# Mutating an antibody Fv against a Saprospirales restriction endonuclease domain-containing protein

The target is a restriction endonuclease domain-containing protein from Saprospirales.

Target sequence: MIAEIEMGHLATIRHQRAIKNIVFGLERLFQNGQIQLEPLPETDIDPGNSESKCPDVILQDNQKSTVPVIIEIATNRGAKTDFSKMRRLIDDTEYGIVEGFVLNFETGAWLKYSKELGIVEENPAWSDVLGLNLSEFIS

Starting Fv, numbered sequentially along each chain: VH: EVKLQESGPSLVKPSQTLSLTCSVTGDSVKKRSWSWIRQFPGNRLEYMGFVNYNGNTRYNPSLKSRISITRDTSKNQYYLDLNSVTTEDTAVYYCANGQDYYWGQGTTVTVSS VL: DIELTQSPATLSVTPGNSVSISCRASQSLGFGGGLNFLFWYQQKSHESPRLLIKYASKSVSGIPSRFSGSGSGTDFTLSINSVETEDLAVYFCQQELNPPFTFGGGTKLEIK

Backbone model:
Amino acid sequence: MIAEIEMGHLATIRHQRAIKNIVFGLERLFQNGQIQLEPLPETDIDPGNSESKCPDVILQDNQKSTVPVIIEIATNRGAKTDFSKMRRLIDDTEYGIVEGFVLNFETGAWLKYSKELGIVEENPAWSDVLGLNLSEFIS
Amino acid sequence: EVKLQESGPSLVKPSQTLSLTCSVTGDSVKKRSWSWIRQFPGNRLEYMGFVNYNGNTRYNPSLKSRISITRDTSKNQYYLDLNSVTTEDTAVYYCANGQDYYWGQGTTVTVSS
Amino acid sequence: DIELTQSPATLSVTPGNSVSISCRASQSLGFGGGLNFLFWYQQKSHESPRLLIKYASKSVSGIPSRFSGSGSGTDFTLSINSVETEDLAVYFCQQELNPPFTFGGGTKLEIK
Repeated sequence: MIAEIEMGHLATIRHQRAIKNIVFGLERLFQNGQIQLEPLPETDIDPGNSESKCPDVILQDNQKSTVPVIIEIATNRGAKTDFSKMRRLIDDTEYGIVEGFVLNFETGAWLKYSKELGIVEENPAWSDVLGLNLSEFIS
Repeated sequence: EVKLQESGPSLVKPSQTLSLTCSVTGDSVKKRSWSWIRQFPGNRLEYMGFVNYNGNTRYNPSLKSRISITRDTSKNQYYLDLNSVTTEDTAVYYCANGQDYYWGQGTTVTVSS
Repeated sequence: DIELTQSPATLSVTPGNSVSISCRASQSLGFGGGLNFLFWYQQKSHESPRLLIKYASKSVSGIPSRFSGSGSGTDFTLSINSVETEDLAVYFCQQELNPPFTFGGGTKLEIK
């Protein structure tokens, strides 16, 4: 019981720490004008929809009111499922999402889907929209 | 392989505009952020500014209105213009990719009458 | 502007020994999440600078593992374990927390 509670708590902390580190790293770049999209944690991209669409991190285009990039943080068990849901979100909706990423926080592996290119296997932490490698923010 | 190559005059007279070109191969100027950095005699490095993938710029305030960084995505090149140069602008000028930290070989520019 | 002060200005070392180079910032380079916006470069004679370490301590692909970085806040260190003769160079720190992204004055490493 106690060991199981502690392991679940540590996984929650690791998940939240990944979100924090990505958001803070990107926020500094945003403030300096090195990127034009605002990083936001855990934001509902379709308020008023009964099925919440709340990616772990979004990159908001404040001028166009679109969400060009989304990032999900997943367990090893959940990563493929989250990636499949993300691909459908990108292809089947009009939120303006161009790139999606899933970080497996247990293995450090990345999955990338591009609306234009489909599944991207080479350098899957590289964002063409942002012009940077997202893995640099993970410790 | 990403390569950056600086080109332009090696000698510029005081009060003129220093104009340099960075030619990029192996990557797209449109997709990345690109910088100009210079190195004075005595090894001191100065970050001059960048142009990002949307064409927006950020400049070192010490260079104020003297500096302009532009790009031509059809030629895969970006440029430095530095107005009203003095002998204190004598340096090796580097172009660089800000995200991958690749640098060109540098070009020496001497400002002298 | 954030000032970076490197020390020492010159180091002389016998191959196989280890060295440390200090970079001190005029204000903290940390931001929110513990990420420090400090970078280390190596510049050999007649070459352009080469990135060694990013974000104070993160490794760069293709750089020998004998190069490592540490520190946080205002105090940072580049360590070179078991120096080799090809490590003869000038070493610079750079901050990317606030524009303009200033450099330290450099540290010249000489091989005995």

All structures and binding outcomes here are computational predictions, and none has been measured.

## Step 1: VH F50P

With VH F50P, predicted affinity is much lower. The phenylalanine, in CDR-H2, rests against target loop residues G33 and Q34, whereas the proline variant cannot be placed reliably. Proline removes both the ring and a backbone NH, so it probably distorts the strand as well as vacating the contact. The starting design stands.

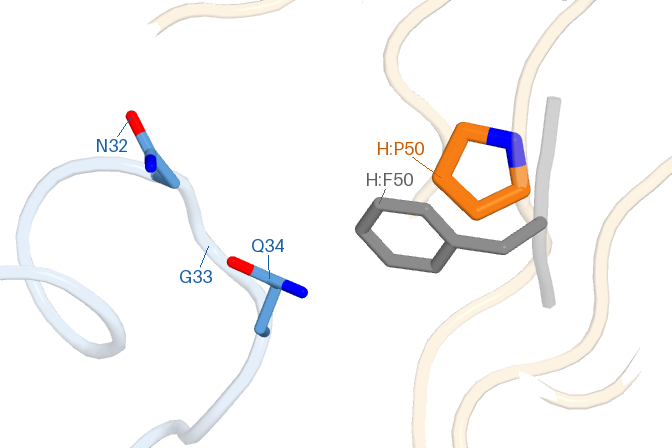
VH F50P beside target N32, G33 and Q34, with the old side chain gray, the new one orange and target residues blue. The close-ups each come from a single predicted structure, whose polar contacts are dashed; the description keeps to bonds found in a majority of the models.

## Step 2: VH R32P and VL P99G

Combining VH R32P with VL P99G leaves predicted affinity about the same. In CDR-H1, an arginine that grazes target W126 and D128 becomes a proline lying against target G131. In CDR-L3, glycine gives up most of the proline's contact with target N32, although VH R58 now leans on that residue and hydrogen-bonds to the target Q31 backbone. Gains and losses may cancel, and neither mutation is kept.

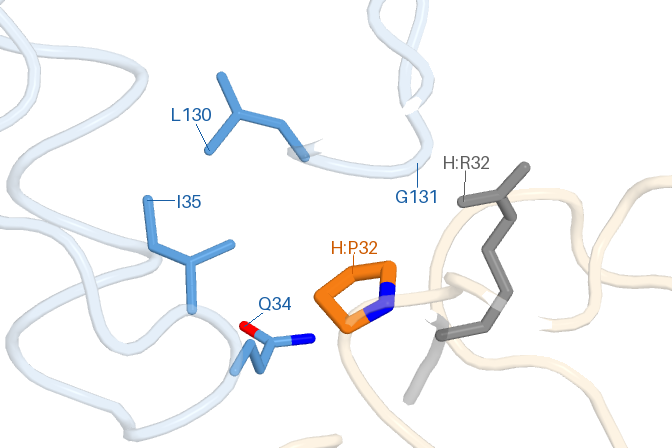
VH R32P near target Q34, I35, L130 and G131, with the old binder superposed on the new pose.

## Step 3: VH F50D and VL P99F

Predicted affinity is far lower when VH F50D accompanies VL P99F. The original residues cover the target's N32–Q34 stretch, and the variant has no dependable binding mode. Burying a carboxylate could be costly, as could forcing a large ring into the proline's space, but their effects cannot be separated. Both are dropped.

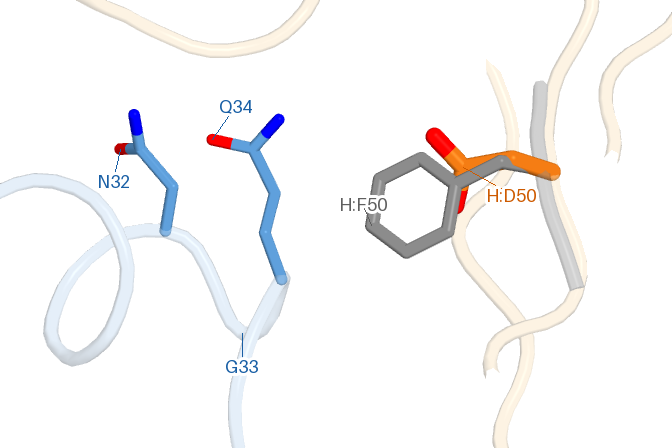
VH F50D near target N32, G33 and Q34, with the variant overlaid on the earlier pose.

## Step 4: VH R32K

VH R32K gives lower predicted affinity. The arginine only brushes target W126 and D128, and lysine preserves its charge, yet the complex becomes uncertain. Such light contacts do not explain the loss. Arginine stays.

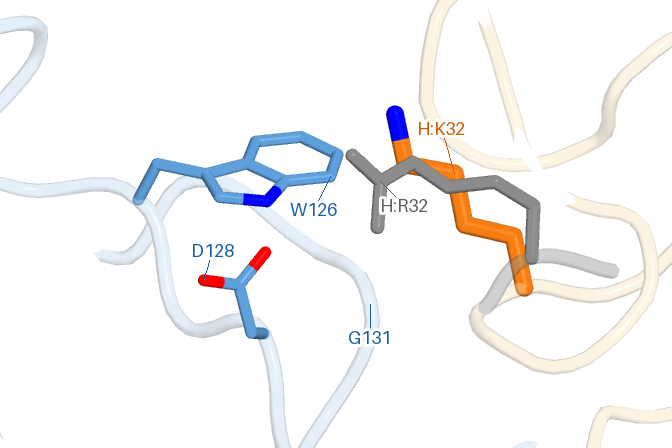
VH R32K near target W126, D128 and G131, with the variant overlaid on the earlier pose.

## Step 5: VH Y53M and VL F101H

For VH Y53M with VL F101H, predicted affinity is lower. The CDR-H2 tyrosine hydrogen-bonds to the target Q36 backbone, and the CDR-L3 phenylalanine sits against target Q34. Methionine has no hydroxyl and histidine is smaller and more polar, so either might loosen the hold on this loop. No trustworthy pose emerges, and the pair is discarded.

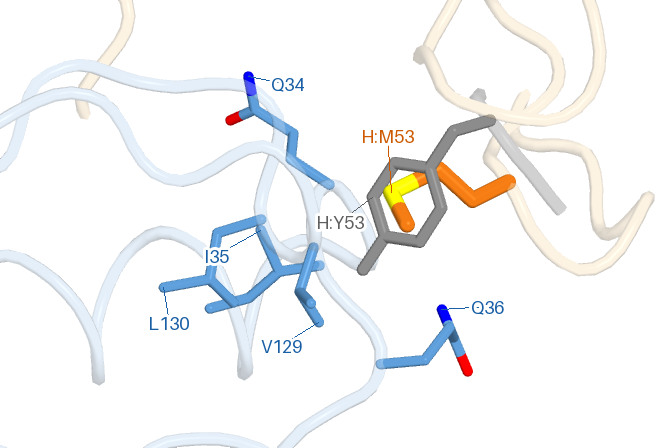
VH Y53M beside target Q34, I35, Q36, V129 and L130.

## Step 6: VH K31V

After VH K31V, predicted affinity is lower. This CDR-H1 lysine makes only glancing contact with target D128. Valine removes a positive charge near that aspartate, but without a reliable model of the variant, the cause stays open. The mutation is not retained.

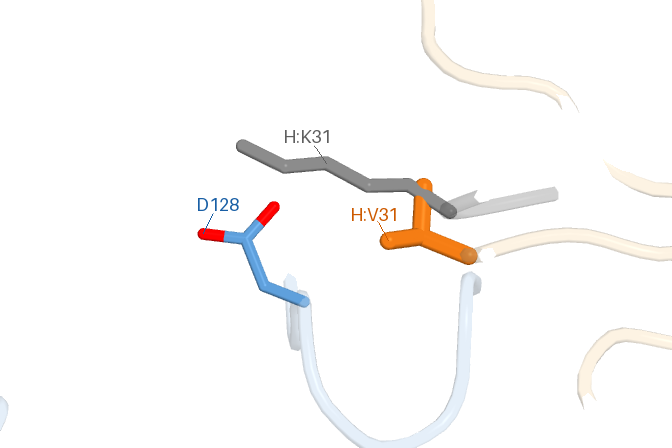
VH K31V near target D128, with the variant overlaid on the earlier pose.

## Step 7: VH N52Y and VL K58S

VH N52Y and VL K58S together yield much lower predicted affinity. The CDR-H2 asparagine hydrogen-bonds to the target G33 backbone, while the CDR-L2 lysine lies along target E136. Tyrosine may be too bulky so near the loop, and serine has neither lysine's reach nor its charge. The pose is unresolved, and the starting design remains the best design so far.

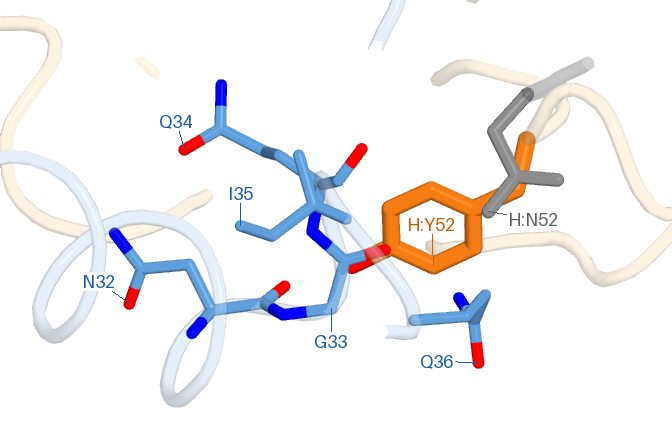
VH N52Y near target residues N32 to Q36, with the variant overlaid on the earlier pose.

## Step 8: VL F37Y

Predicted affinity is much lower with VL F37Y. The CDR-L1 phenylalanine presses against R28 on a target helix, and adding just a hydroxyl leaves no convincing complex. I infer a snug site where the extra oxygen lacks either room or a hydrogen-bond partner. Phenylalanine stays.

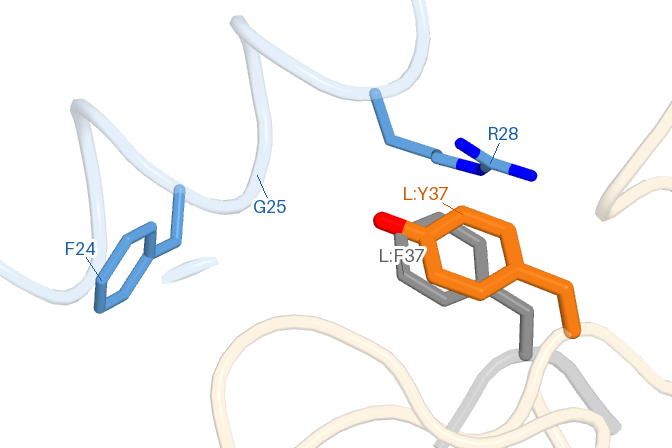
VL F37Y beside target F24, G25 and R28.

## Step 9: VH R32L and VL K58A

The pairing of VH R32L and VL K58A brings far lower predicted affinity. Each removes a positive charge near an acidic target residue, D128 and E136 respectively, and the variant cannot be positioned with confidence. Weaker electrostatic attraction is plausible, though step 4 shows that charge alone is insufficient at VH 32. Neither mutation goes forward.

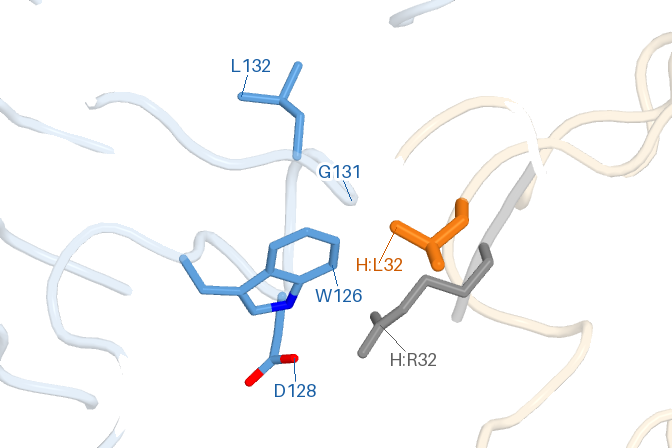
VH R32L near target W126, D128, G131 and L132, with the variant overlaid on the earlier pose.

## Step 10: VH K31L, VH D100F, VL F31Y and VL N98S

With VH K31L, VH D100F, VL F31Y and VL N98S, predicted affinity is higher. VH L31 skims target V129 instead of D128, and VH F100 in CDR-H3 makes no persistent contact where the aspartate met target W126. In CDR-L1, VL Y31 keeps its ring against target F24 and R28. In CDR-L3, VL S98 trades a hydrogen bond to target R28 for faint contact with R28 and N32.

The new bonds appear elsewhere. VH S33 and the VH G98 backbone hydrogen-bond to target Q34, and VH Y101 to target E136, while VH N52 loses its bond to target G33. This suggests a reseating of VH, for which no single mutation can take credit. All four enter the best design so far.

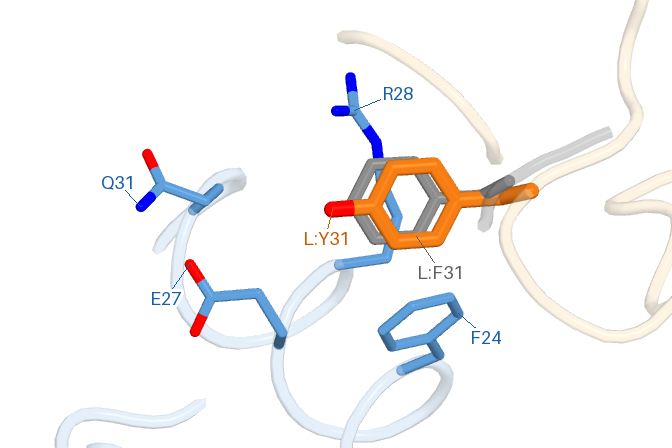
VL F31Y beside target F24, E27, R28 and Q31.

## Step 11: VH Y101D

VH Y101D results in higher predicted affinity. The CDR-H3 tyrosine lies against target E136 and hydrogen-bonds to it, whereas the aspartate has no lasting target contact. The bond from VH S33 to the target Q34 backbone also disappears. These losses do not account for the gain, which might arise from the conformation of CDR-H3. The aspartate is carried forward.

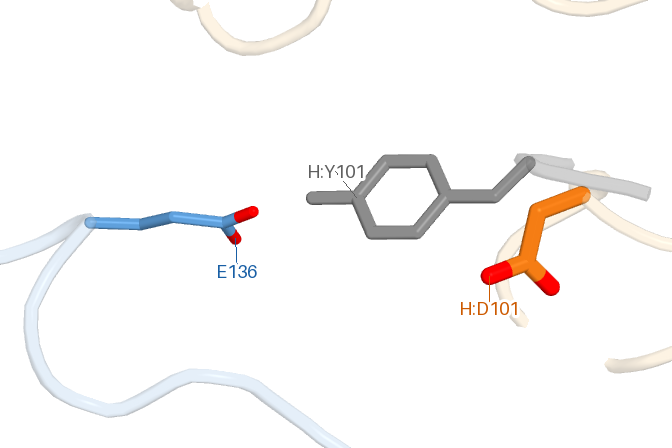
VH Y101D near target E136.

## Step 12: VH F50L

Predicted affinity is essentially unchanged by VH F50L. In this background the phenylalanine only grazes target N32 and G33, and leucine does likewise, while VH S33 regains its bond to the target Q34 backbone. Set beside the proline and aspartate variants, this suggests that a sizeable hydrophobic side chain suffices without being aromatic. Phenylalanine remains in the best design so far.

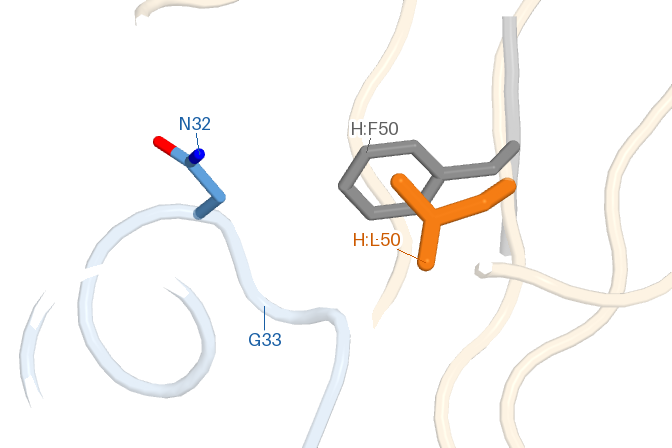
VH F50L beside target N32 and G33.

## Step 13: VH R32K

In the current background, VH R32K gives much lower predicted affinity. The arginine now hydrogen-bonds to the backbone of target D128 and V129, whereas lysine merely brushes these residues and target Q36. VL K58 also loses a bond to the target I138 backbone, although VL E96 gains one to target Q34. Arginine's broad guanidinium probably bridges neighboring carbonyls better than lysine's single amine, and it is retained.

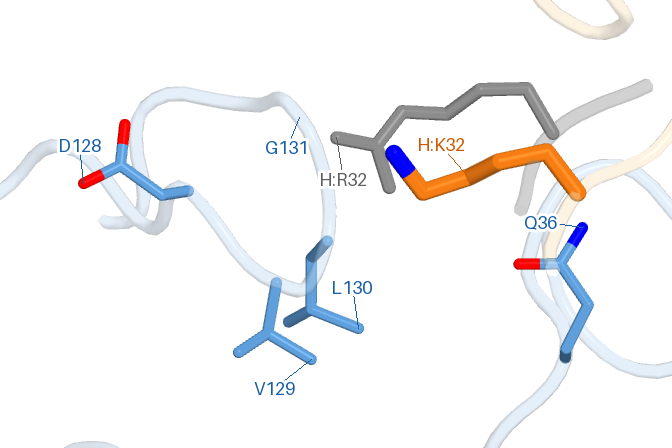
VH R32K beside target Q36, D128, V129, L130 and G131.

## Step 14: VH Q99L

With VH Q99L, predicted affinity is higher. The CDR-H3 glutamine hovers at the edge of target L130, G131 and L132, while leucine nestles against target L29, Q34 and L132. A branched nonpolar side chain suits a patch flanked by leucines, and burying it likely explains the gain. This becomes the best design so far.

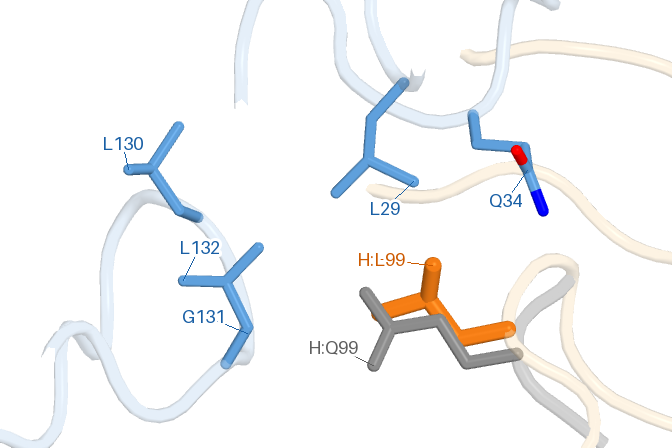
VH Q99L among target L29, Q34, L130, G131 and L132.

## Step 15: VH F50L and VL E96Q

Predicted affinity is higher for VH F50L combined with VL E96Q. The phenylalanine, by now resting on target N32 and G33, gives way to a leucine that just reaches G33, and VH S33 settles against target Q34. In CDR-L3, VL Q96 keeps its main-chain hydrogen bond to target N32 and adds a bond to target Q34.

A neutral amide can both donate and accept hydrogen bonds, and is easier to bury than a carboxylate. Step 12 hints that the glutamine drives the gain, but that background differed and VL E96Q is not tested alone. Both mutations are kept.

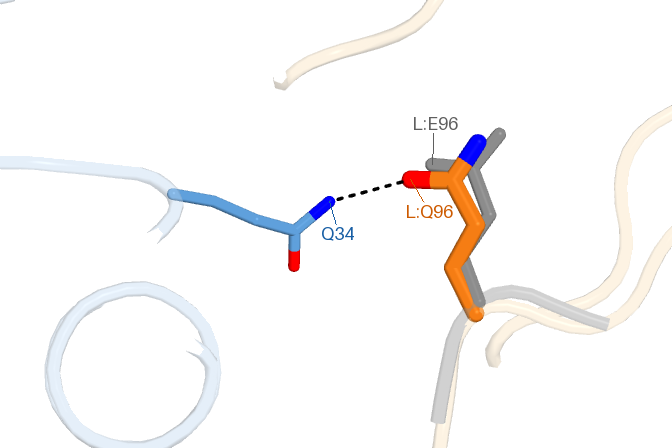
VL E96Q beside target Q34.

## Step 16: VL G32T

VL G32T makes no appreciable difference to predicted affinity. The CDR-L1 glycine lightly touches target F24, and threonine has no consistent target contact, while VH N54 comes to rest against target Q63. The position seems peripheral, and glycine stays.

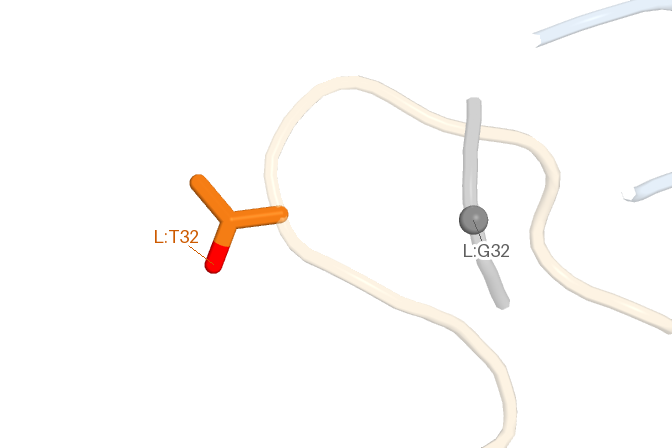
VL G32T, with the old binder superposed on the new pose and no target residue close enough to draw.

## The resulting design and the target's preferences

The best design overall comes from step 15. It carries VH K31L, F50L, Q99L, D100F and Y101D, with VL F31Y, E96Q and N98S. Its predicted affinity is much higher than at the start, and its interface is modelled with confidence.

Final Fv: VH: EVKLQESGPSLVKPSQTLSLTCSVTGDSVKLRSWSWIRQFPGNRLEYMGLVNYNGNTRYNPSLKSRISITRDTSKNQYYLDLNSVTTEDTAVYYCANGLFDYWGQGTTVTVSS VL: DIELTQSPATLSVTPGNSVSISCRASQSLGYGGGLNFLFWYQQKSHESPRLLIKYASKSVSGIPSRFSGSGSGTDFTLSINSVETEDLAVYFCQQQLSPPFTFGGGTKLEIK

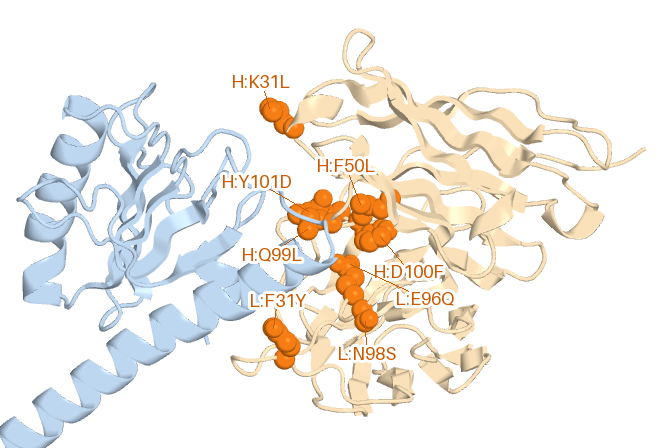
The final complex, with the target pale blue, the binder pale orange and side chains that differ from the start as orange spheres.

The predictions favor a binder that surrounds the target's R28–Q36 stretch, where a helix runs into a loop. Around target N32 and Q34 they favor polar partners: an amide at VL 96, arginine at VH 58 and backbone groups from VH G98 and VL L97. VH Y53, VL P99 and VL F101 provide the adjoining packing, though none is tested alone.

Nonpolar surface is preferred between target L29 and L132, which leucine supplies at VH 99. Aromatic rings at VL 31 and VL 37 cover target R28, and VH 50 accepts phenylalanine or leucine. Toward the target's C-terminus, the models have VH R32 bonding to the D128–V129 backbone, VL framework K54 forming a salt bridge with E136, and VL K58 bonding to the I138 backbone.

The predictions argue against proline at VH 50, tyrosine at VL 37 and lysine at VH 32. Aspartate at VH 50, a bulky ring at VH 52 and short side chains at VL 58 are also suspect, but appear only in combinations. Finally, they favor aspartate over tyrosine at VH 101, so a hydrogen bond to the target is not always worth preserving.